The target is a DUF2808 domain-containing protein from Cyanobacteriota.

Target sequence: MGVSWLRSSLFFLSTLSIIMPSASAGERLDGTVFFEAAPRLEKVKTTFNEIHRRGATYYFTLTLPSDAGESLGELVITQRGGIDDIPLLLEETTAFVGTPNKKQESLSLANVSQSEDHRKITATFRQPIPPGTTMTLGLKPRKNPQYDGVYLFGITARPAGNITQDLYLGVRRLQFYDRSNDNDFRVAP

The binder is a nanobody, which starts as: EVQLVESGGGLVQAGGSLRLSCAASGFTFSNYDFDWYRQAPGKQRVVVASIVGGVFTDYSNSVKGRFTISRDNAKNTVYLQMNSLKPEDTAVYYCAALEIGSTDYDDLYWGQGTQVTVSS

The site spans target strands that include Arg40 to Lys45, Arg80, Val150, Leu152 and Leu167 to Arg173, along with nearby loops. Residues are numbered sequentially along each chain, not by an antibody scheme. All structures and binding outcomes here come from computation, not measurement. Each step mutates the parent, meaning the best design so far.

Q: The starting nanobody has no reliable pose, so its contacts are unknown. How does D58Q+I100Q+L108I, in CDR2 and CDR3, alter the way it recognises the target?

A: Predicted recognition worsens, and the start remains the parent. The variant cannot be placed reliably either, so no contact explains the loss.

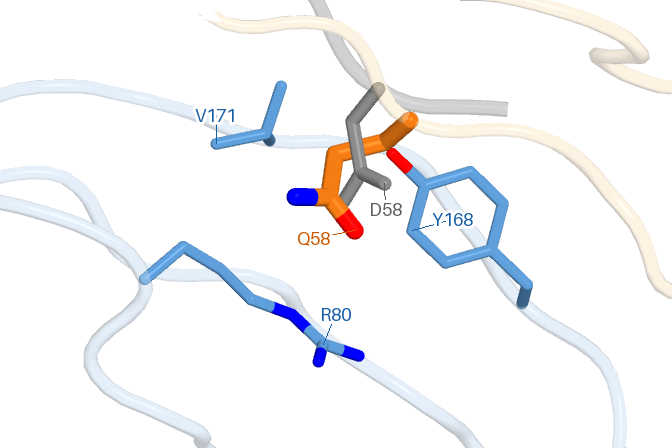
D58Q beside target Arg80, Tyr168 and Val171, with the old side chain gray, the new one orange and target residues blue. These views use one predicted model apiece and draw its polar contacts as dashes; the text follows the consensus of the predictions, so the two can differ.

Q: Does D58S+D104S+Y105R, again at positions without known partners, sacrifice binding strength?

A: Yes, predicted strength falls, and the parent stays. The pose is still uncertain. Removing acids and adding arginine may suit this lysine- and arginine-rich site poorly.

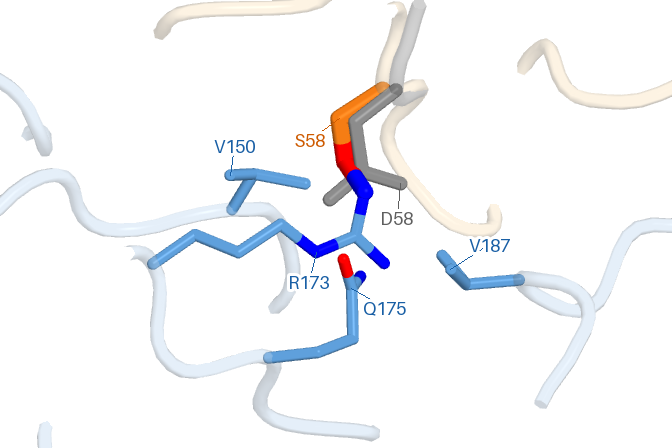
D58S near target Val150, Arg173, Gln175 and Val187, with the old binder laid onto the new pose.

Q: Binder Gly53, in CDR2, has no contacts that can be assigned. Verdict on G53A?

A: Beneficial, by prediction, and it becomes the parent. The nanobody now takes a credible pose, with Ala53 grazing target Val150 and Arg173. So light a contact suggests that alanine may help partly by making the loop less flexible.

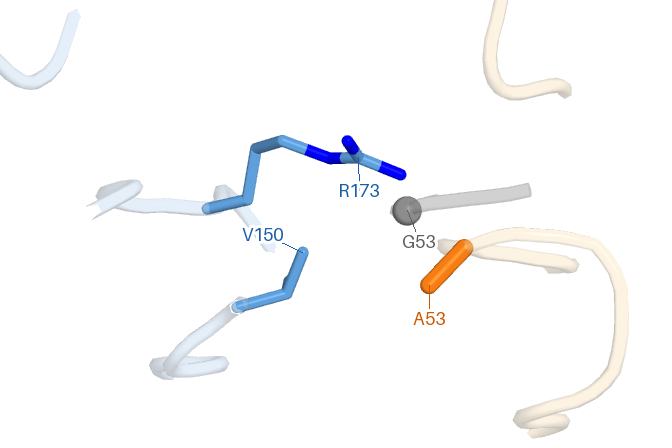
G53A beside target Val150 and Arg173.

Q: Binder Asp58 forms a salt bridge with target Arg80, hydrogen-bonds to Tyr168 and rests against Tyr168 and Val171. Binder Ala53 grazes target Val150 and Arg173, while Asp107 brushes target Glu42. So if I introduce A53Y+D58W+D107N, does binding go down?

A: Yes, predicted binding drops sharply, and the variant is set aside. No dependable pose remains. The large aromatic rings may crowd CDR2's interface, though no single mutation can be blamed.

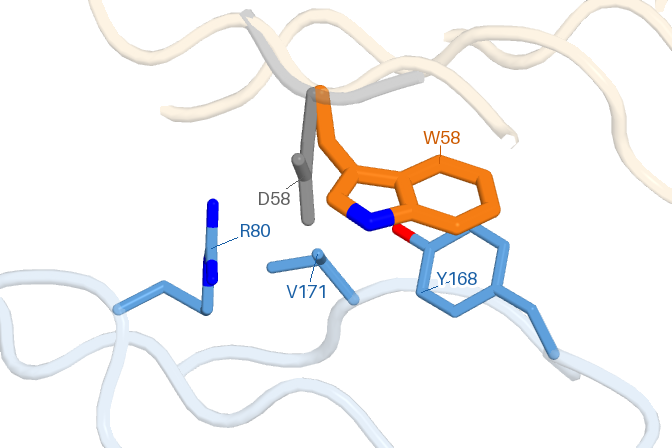
D58W laid onto the parent's pose, near target Arg80, Tyr168 and Val171.

Q: Target Arg173 pairs with binder Asp33 and lies against binder Ile100 and Val52, the latter also touching target Leu152 and Val171. What is the net effect of D33Q+V52W+I100Q?

A: A large net loss in predicted binding, so the parent stays. The variant has no clear placement. All three mutations alter partners of target Arg173, which plausibly disrupts both charge pairing and packing there.

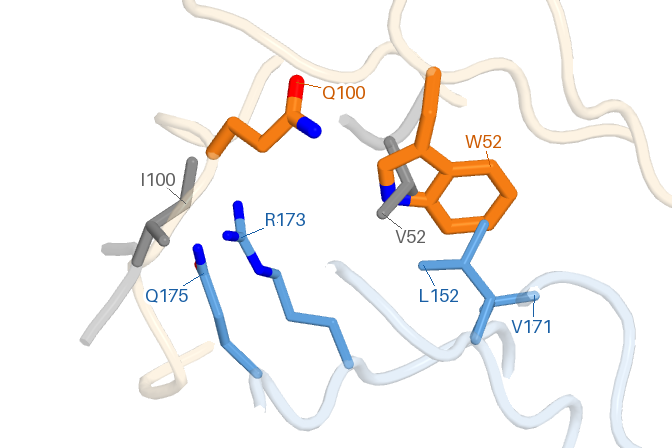
V52W+I100Q with target Leu152, Val171, Arg173 and Gln175.

Q: Binder Phe56, in CDR2, leans on target Arg80 and Leu152. Would the F56D variant bind more weakly than the parent, or more strongly?

A: Far more weakly, the prediction says, and it is dropped. This mutation alone leaves the pose uncertain. Even with an arginine nearby, a small acid apparently cannot replace the ring's broad nonpolar surface.

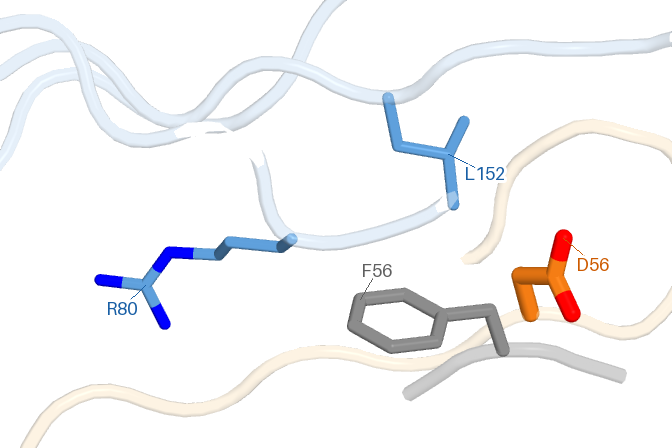
F56D beside target Arg80 and Leu152.

Q: Binder Asn31, in CDR1, has no steady partner, Ala53 skims target Val150 and Arg173, and Ile100 rests on that same arginine. How does N31K+A53D+I100S alter recognition?

A: Modelled recognition worsens, and the parent stands. With no trustworthy pose, the cause is unclear. A charge beside target Val150 or lost isoleucine packing could contribute.

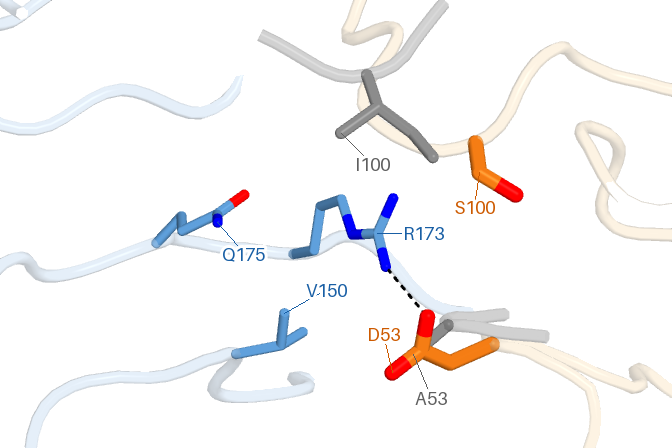
A53D+I100S with target Val150, Arg173 and Gln175.

Q: Binder Tyr105, in CDR3, lies against target Lys43. Does Y105D sacrifice binding strength?

A: No, predicted strength improves, and the mutation is carried forward. Asp105 forms a salt bridge with target Lys45 and nestles against target Thr99 and Asn101, hydrogen-bonding to both and to the latter's backbone. The backbone of binder Thr103 also gains a hydrogen bond to target Asn101. A short carboxylate seems well suited to this cluster of donors and positive charge.

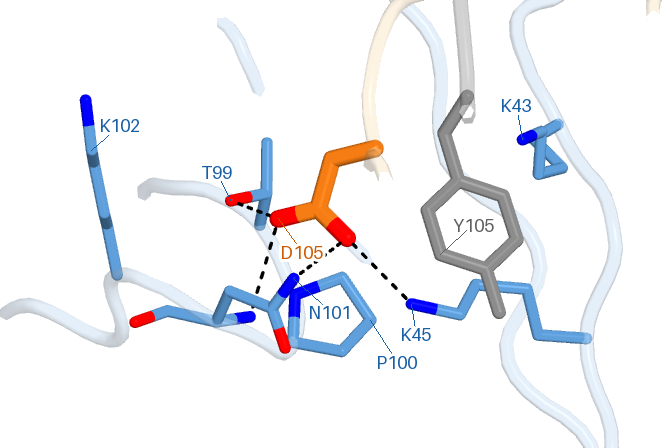
Y105D among target Lys43, Lys45, Thr99, Pro100, Asn101 and Lys102.

Q: Binder Ala53 now sits against target Val150 and Arg173, and Leu98 against target Lys43 and Arg172. Binder Ser102 hydrogen-bonds to target Lys43 through both backbone and side chain. Verdict on A53S+L98N+S102T?

A: Strongly detrimental in the prediction, and none is kept. Asn98 hydrogen-bonds to target Arg172, but Ser53 only grazes its partners and Thr102 merely brushes target Lys43 and Lys45. Binder Phe56 loses packing on target Val150, and binder Thr103 and Asp104 lose backbone bonds to target Asn101 and Lys43, respectively. The new bond probably cannot offset this wider loosening.

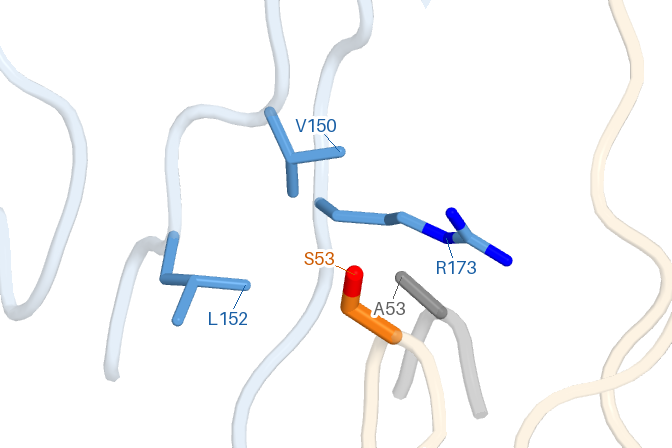
A53S beside target Val150, Leu152 and Arg173.

Q: Binder Val52 touches target Leu152 and Arg173, while Gly101 and Asp106 in CDR3 have no steady partners. So if I introduce V52I+G101L+D106G, does binding go down?

A: No, predicted binding goes up, and all three join the parent. Ile52 keeps valine's contacts and also reaches target Val171. Leu101 lightly meets target Tyr177, and Gly106 skims target Glu42 and Lys43. Fuller nonpolar packing may help, as may removing an acid near target Glu42, but their shares cannot be separated.

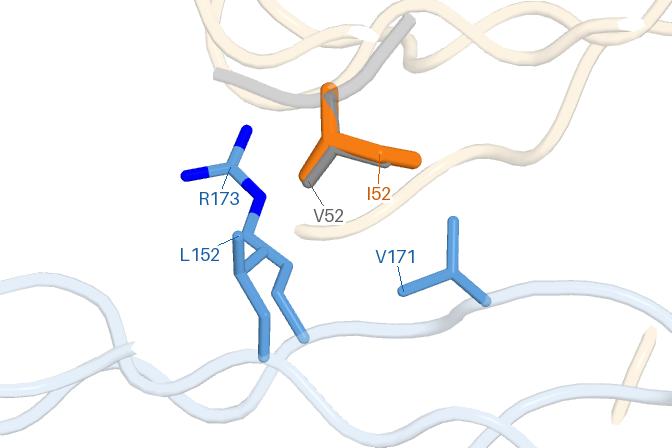
V52I with target Leu152, Val171 and Arg173.

Q: Binder Ile52 covers target Leu152, Val171 and Arg173; Asp105 bonds to target Lys45, Thr99 and Asn101; and Gly106 skims target Glu42 and Lys43. What is the net effect of I52V+D105Y+G106Y?

A: A net loss in computed binding, leaving the parent in place. Val52 no longer reaches target Val171. Tyr105 lies against target Lys43, Lys45, Thr99 and Pro100 without aspartate's polar bonds, and binder Thr103 loses a backbone bond to target Lys45. Tyr106 contacts target Glu42, Thr99 and Thr134, hydrogen-bonding to the last. The added aromatic packing apparently does not repay the losses.

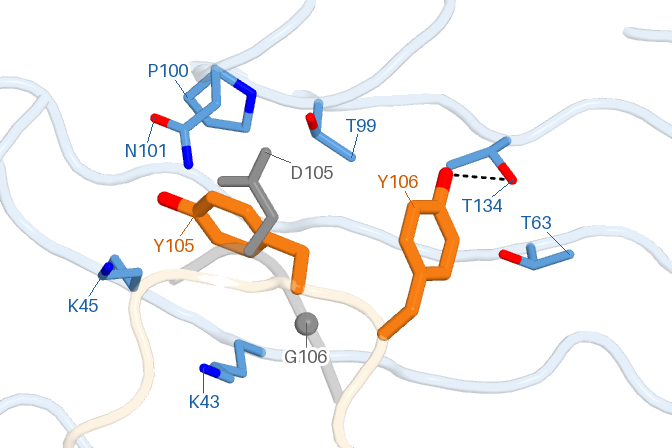
D105Y+G106Y with target Lys43, Lys45, Thr63, Thr99, Pro100, Asn101 and Thr134.

Q: Binder Ser102 holds target Lys43 through backbone and side-chain hydrogen bonds. Would S102T alone bind more weakly than the parent, or more strongly?

A: More weakly, by prediction, so serine stays. Thr102 hardly reaches target Lys43, and binder Leu98 loses its packing there. Hydrogen bonds also vanish between binder Thr103 and target Lys45, and between binder Asp105 and the backbone of target Asn101. Threonine retains a hydroxyl, so its extra methyl probably shifts a closely fitted loop.

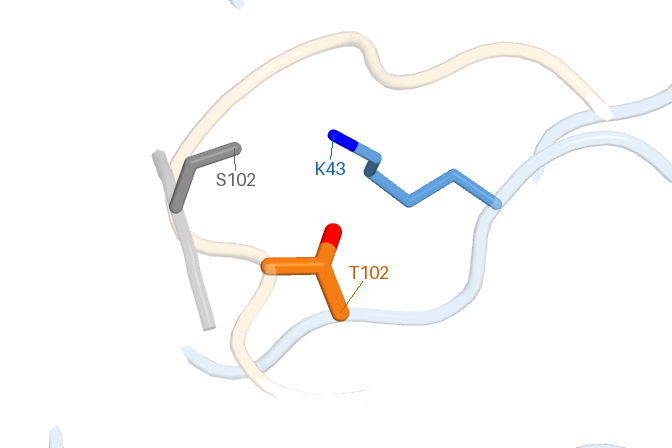
S102T beside target Lys43.

Q: Binder Ile52 and Asp105 still engage the patches around target Val171 and Lys45, and binder Asp58 meets target Arg80, Tyr168 and Val171. How does I52V+D58R+D105Y alter recognition?

A: Predicted recognition worsens greatly, and the variant is discarded. No reliable pose survives. Arg58 may repel target Arg80, compounding the two reversions, although this step does not isolate it.

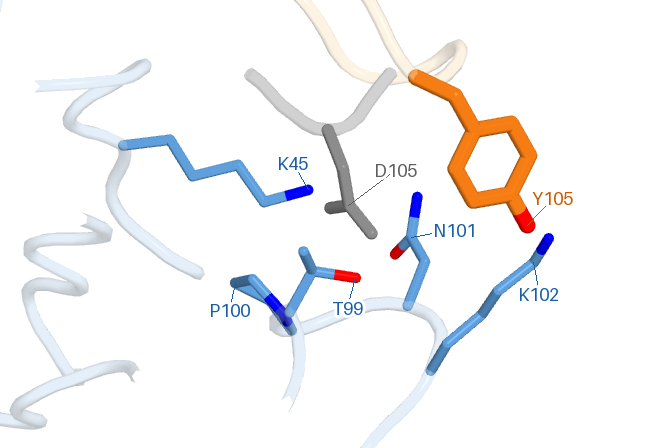
D105Y laid onto the parent's pose, near target Lys45, Thr99, Pro100, Asn101 and Lys102.

Q: Binder Asp58 has a salt bridge to target Arg80, a hydrogen bond to Tyr168 and contact with Val171. Does D58I sacrifice binding strength?

A: No, predicted strength is roughly preserved, though the parent keeps aspartate. Ile58 gives up the polar bonds but stays against target Val171, while binder Ile52 gains contact with target Arg172. Packing may compensate, which suggests the salt bridge is dispensable.

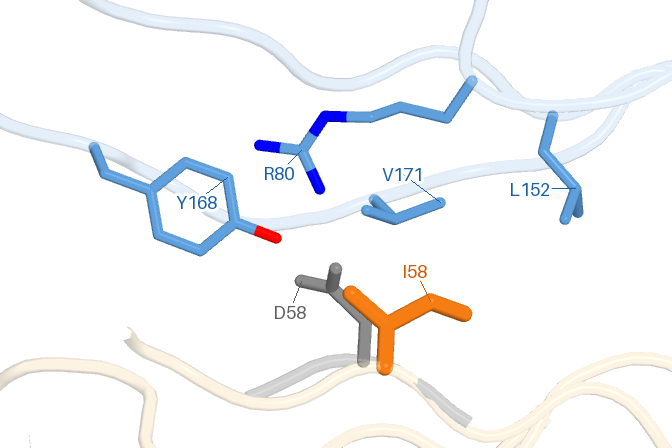
D58I with target Arg80, Leu152, Tyr168 and Val171.

Q: Binder Asp33 pairs with target Arg173, Ala53 grazes target Val150 and Arg173, and Asp105 bonds to target Lys45, Thr99 and Asn101. Verdict on D33W+A53E+D105I?

A: Severely detrimental to predicted binding, so the parent stands. The variant cannot be placed with confidence. Removing both salt-bridging acids is a plausible cause, and glutamate may also be too large for position 53.

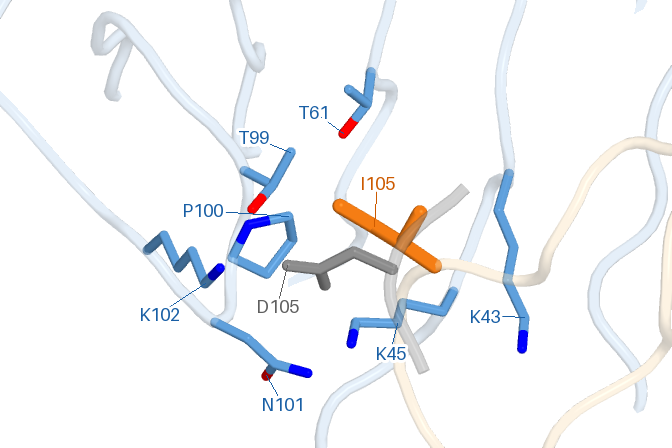
D105I laid onto the parent's pose, near target Lys43, Lys45, Thr61, Thr99, Pro100, Asn101 and Lys102.

The best design overall carries V52I+G53A+G101L+Y105D+D106G. It is predicted to bind far better than the start, with moderate confidence in the modelled interface.

Final sequence: EVQLVESGGGLVQAGGSLRLSCAASGFTFSNYDFDWYRQAPGKQRVVVASIIAGVFTDYSNSVKGRFTISRDNAKNTVYLQMNSLKPEDTAVYYCAALEILSTDDGDLYWGQGTQVTVSS

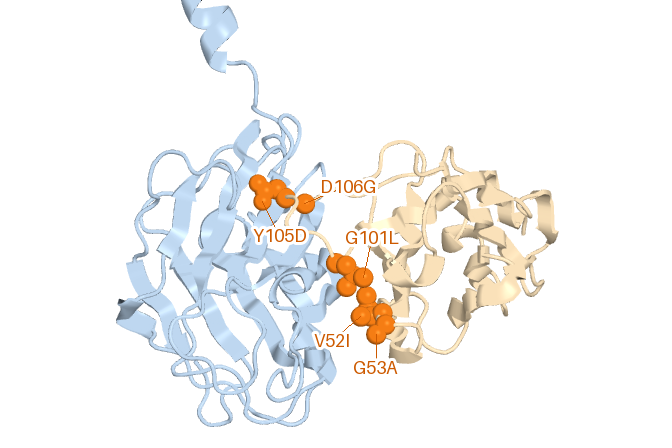
The final complex, with the target pale blue, the binder pale orange and side chains that differ from the start as orange spheres.

The predictions favor a binder that meets this target's basic side chains with well-placed acids. Binder Asp33, Asp35, Glu99 and Asp105 pair with target Arg173, Arg172, Lys43 and Lys45, respectively, and Asp105 has the most direct support. Binder position 58 accepts either aspartate or isoleucine.

They also favor nonpolar CDR2 side chains over target Val150, Leu152 and Val171: isoleucine at 52, a small alanine at 53 and phenylalanine at 56. In CDR3, Leu98, Ile100 and Leu108 lie against basic target side chains, while Ser102 and the backbone from 102 to 104 hydrogen-bond around target Lys43 and Lys45. Binder framework residues Gln44 and Val47 add contacts around target Leu167 to Leu169, though neither is varied here.

The clearest things to avoid in the binder are aspartate at 56 and threonine at 102, each predicted to be harmful alone. Bulky or acidic residues at 53, tryptophan at 52 or 58, arginine at 58, polar replacements at 98 or 100 and loss of Asp33 also look unfavorable, but that evidence comes only from combined mutations.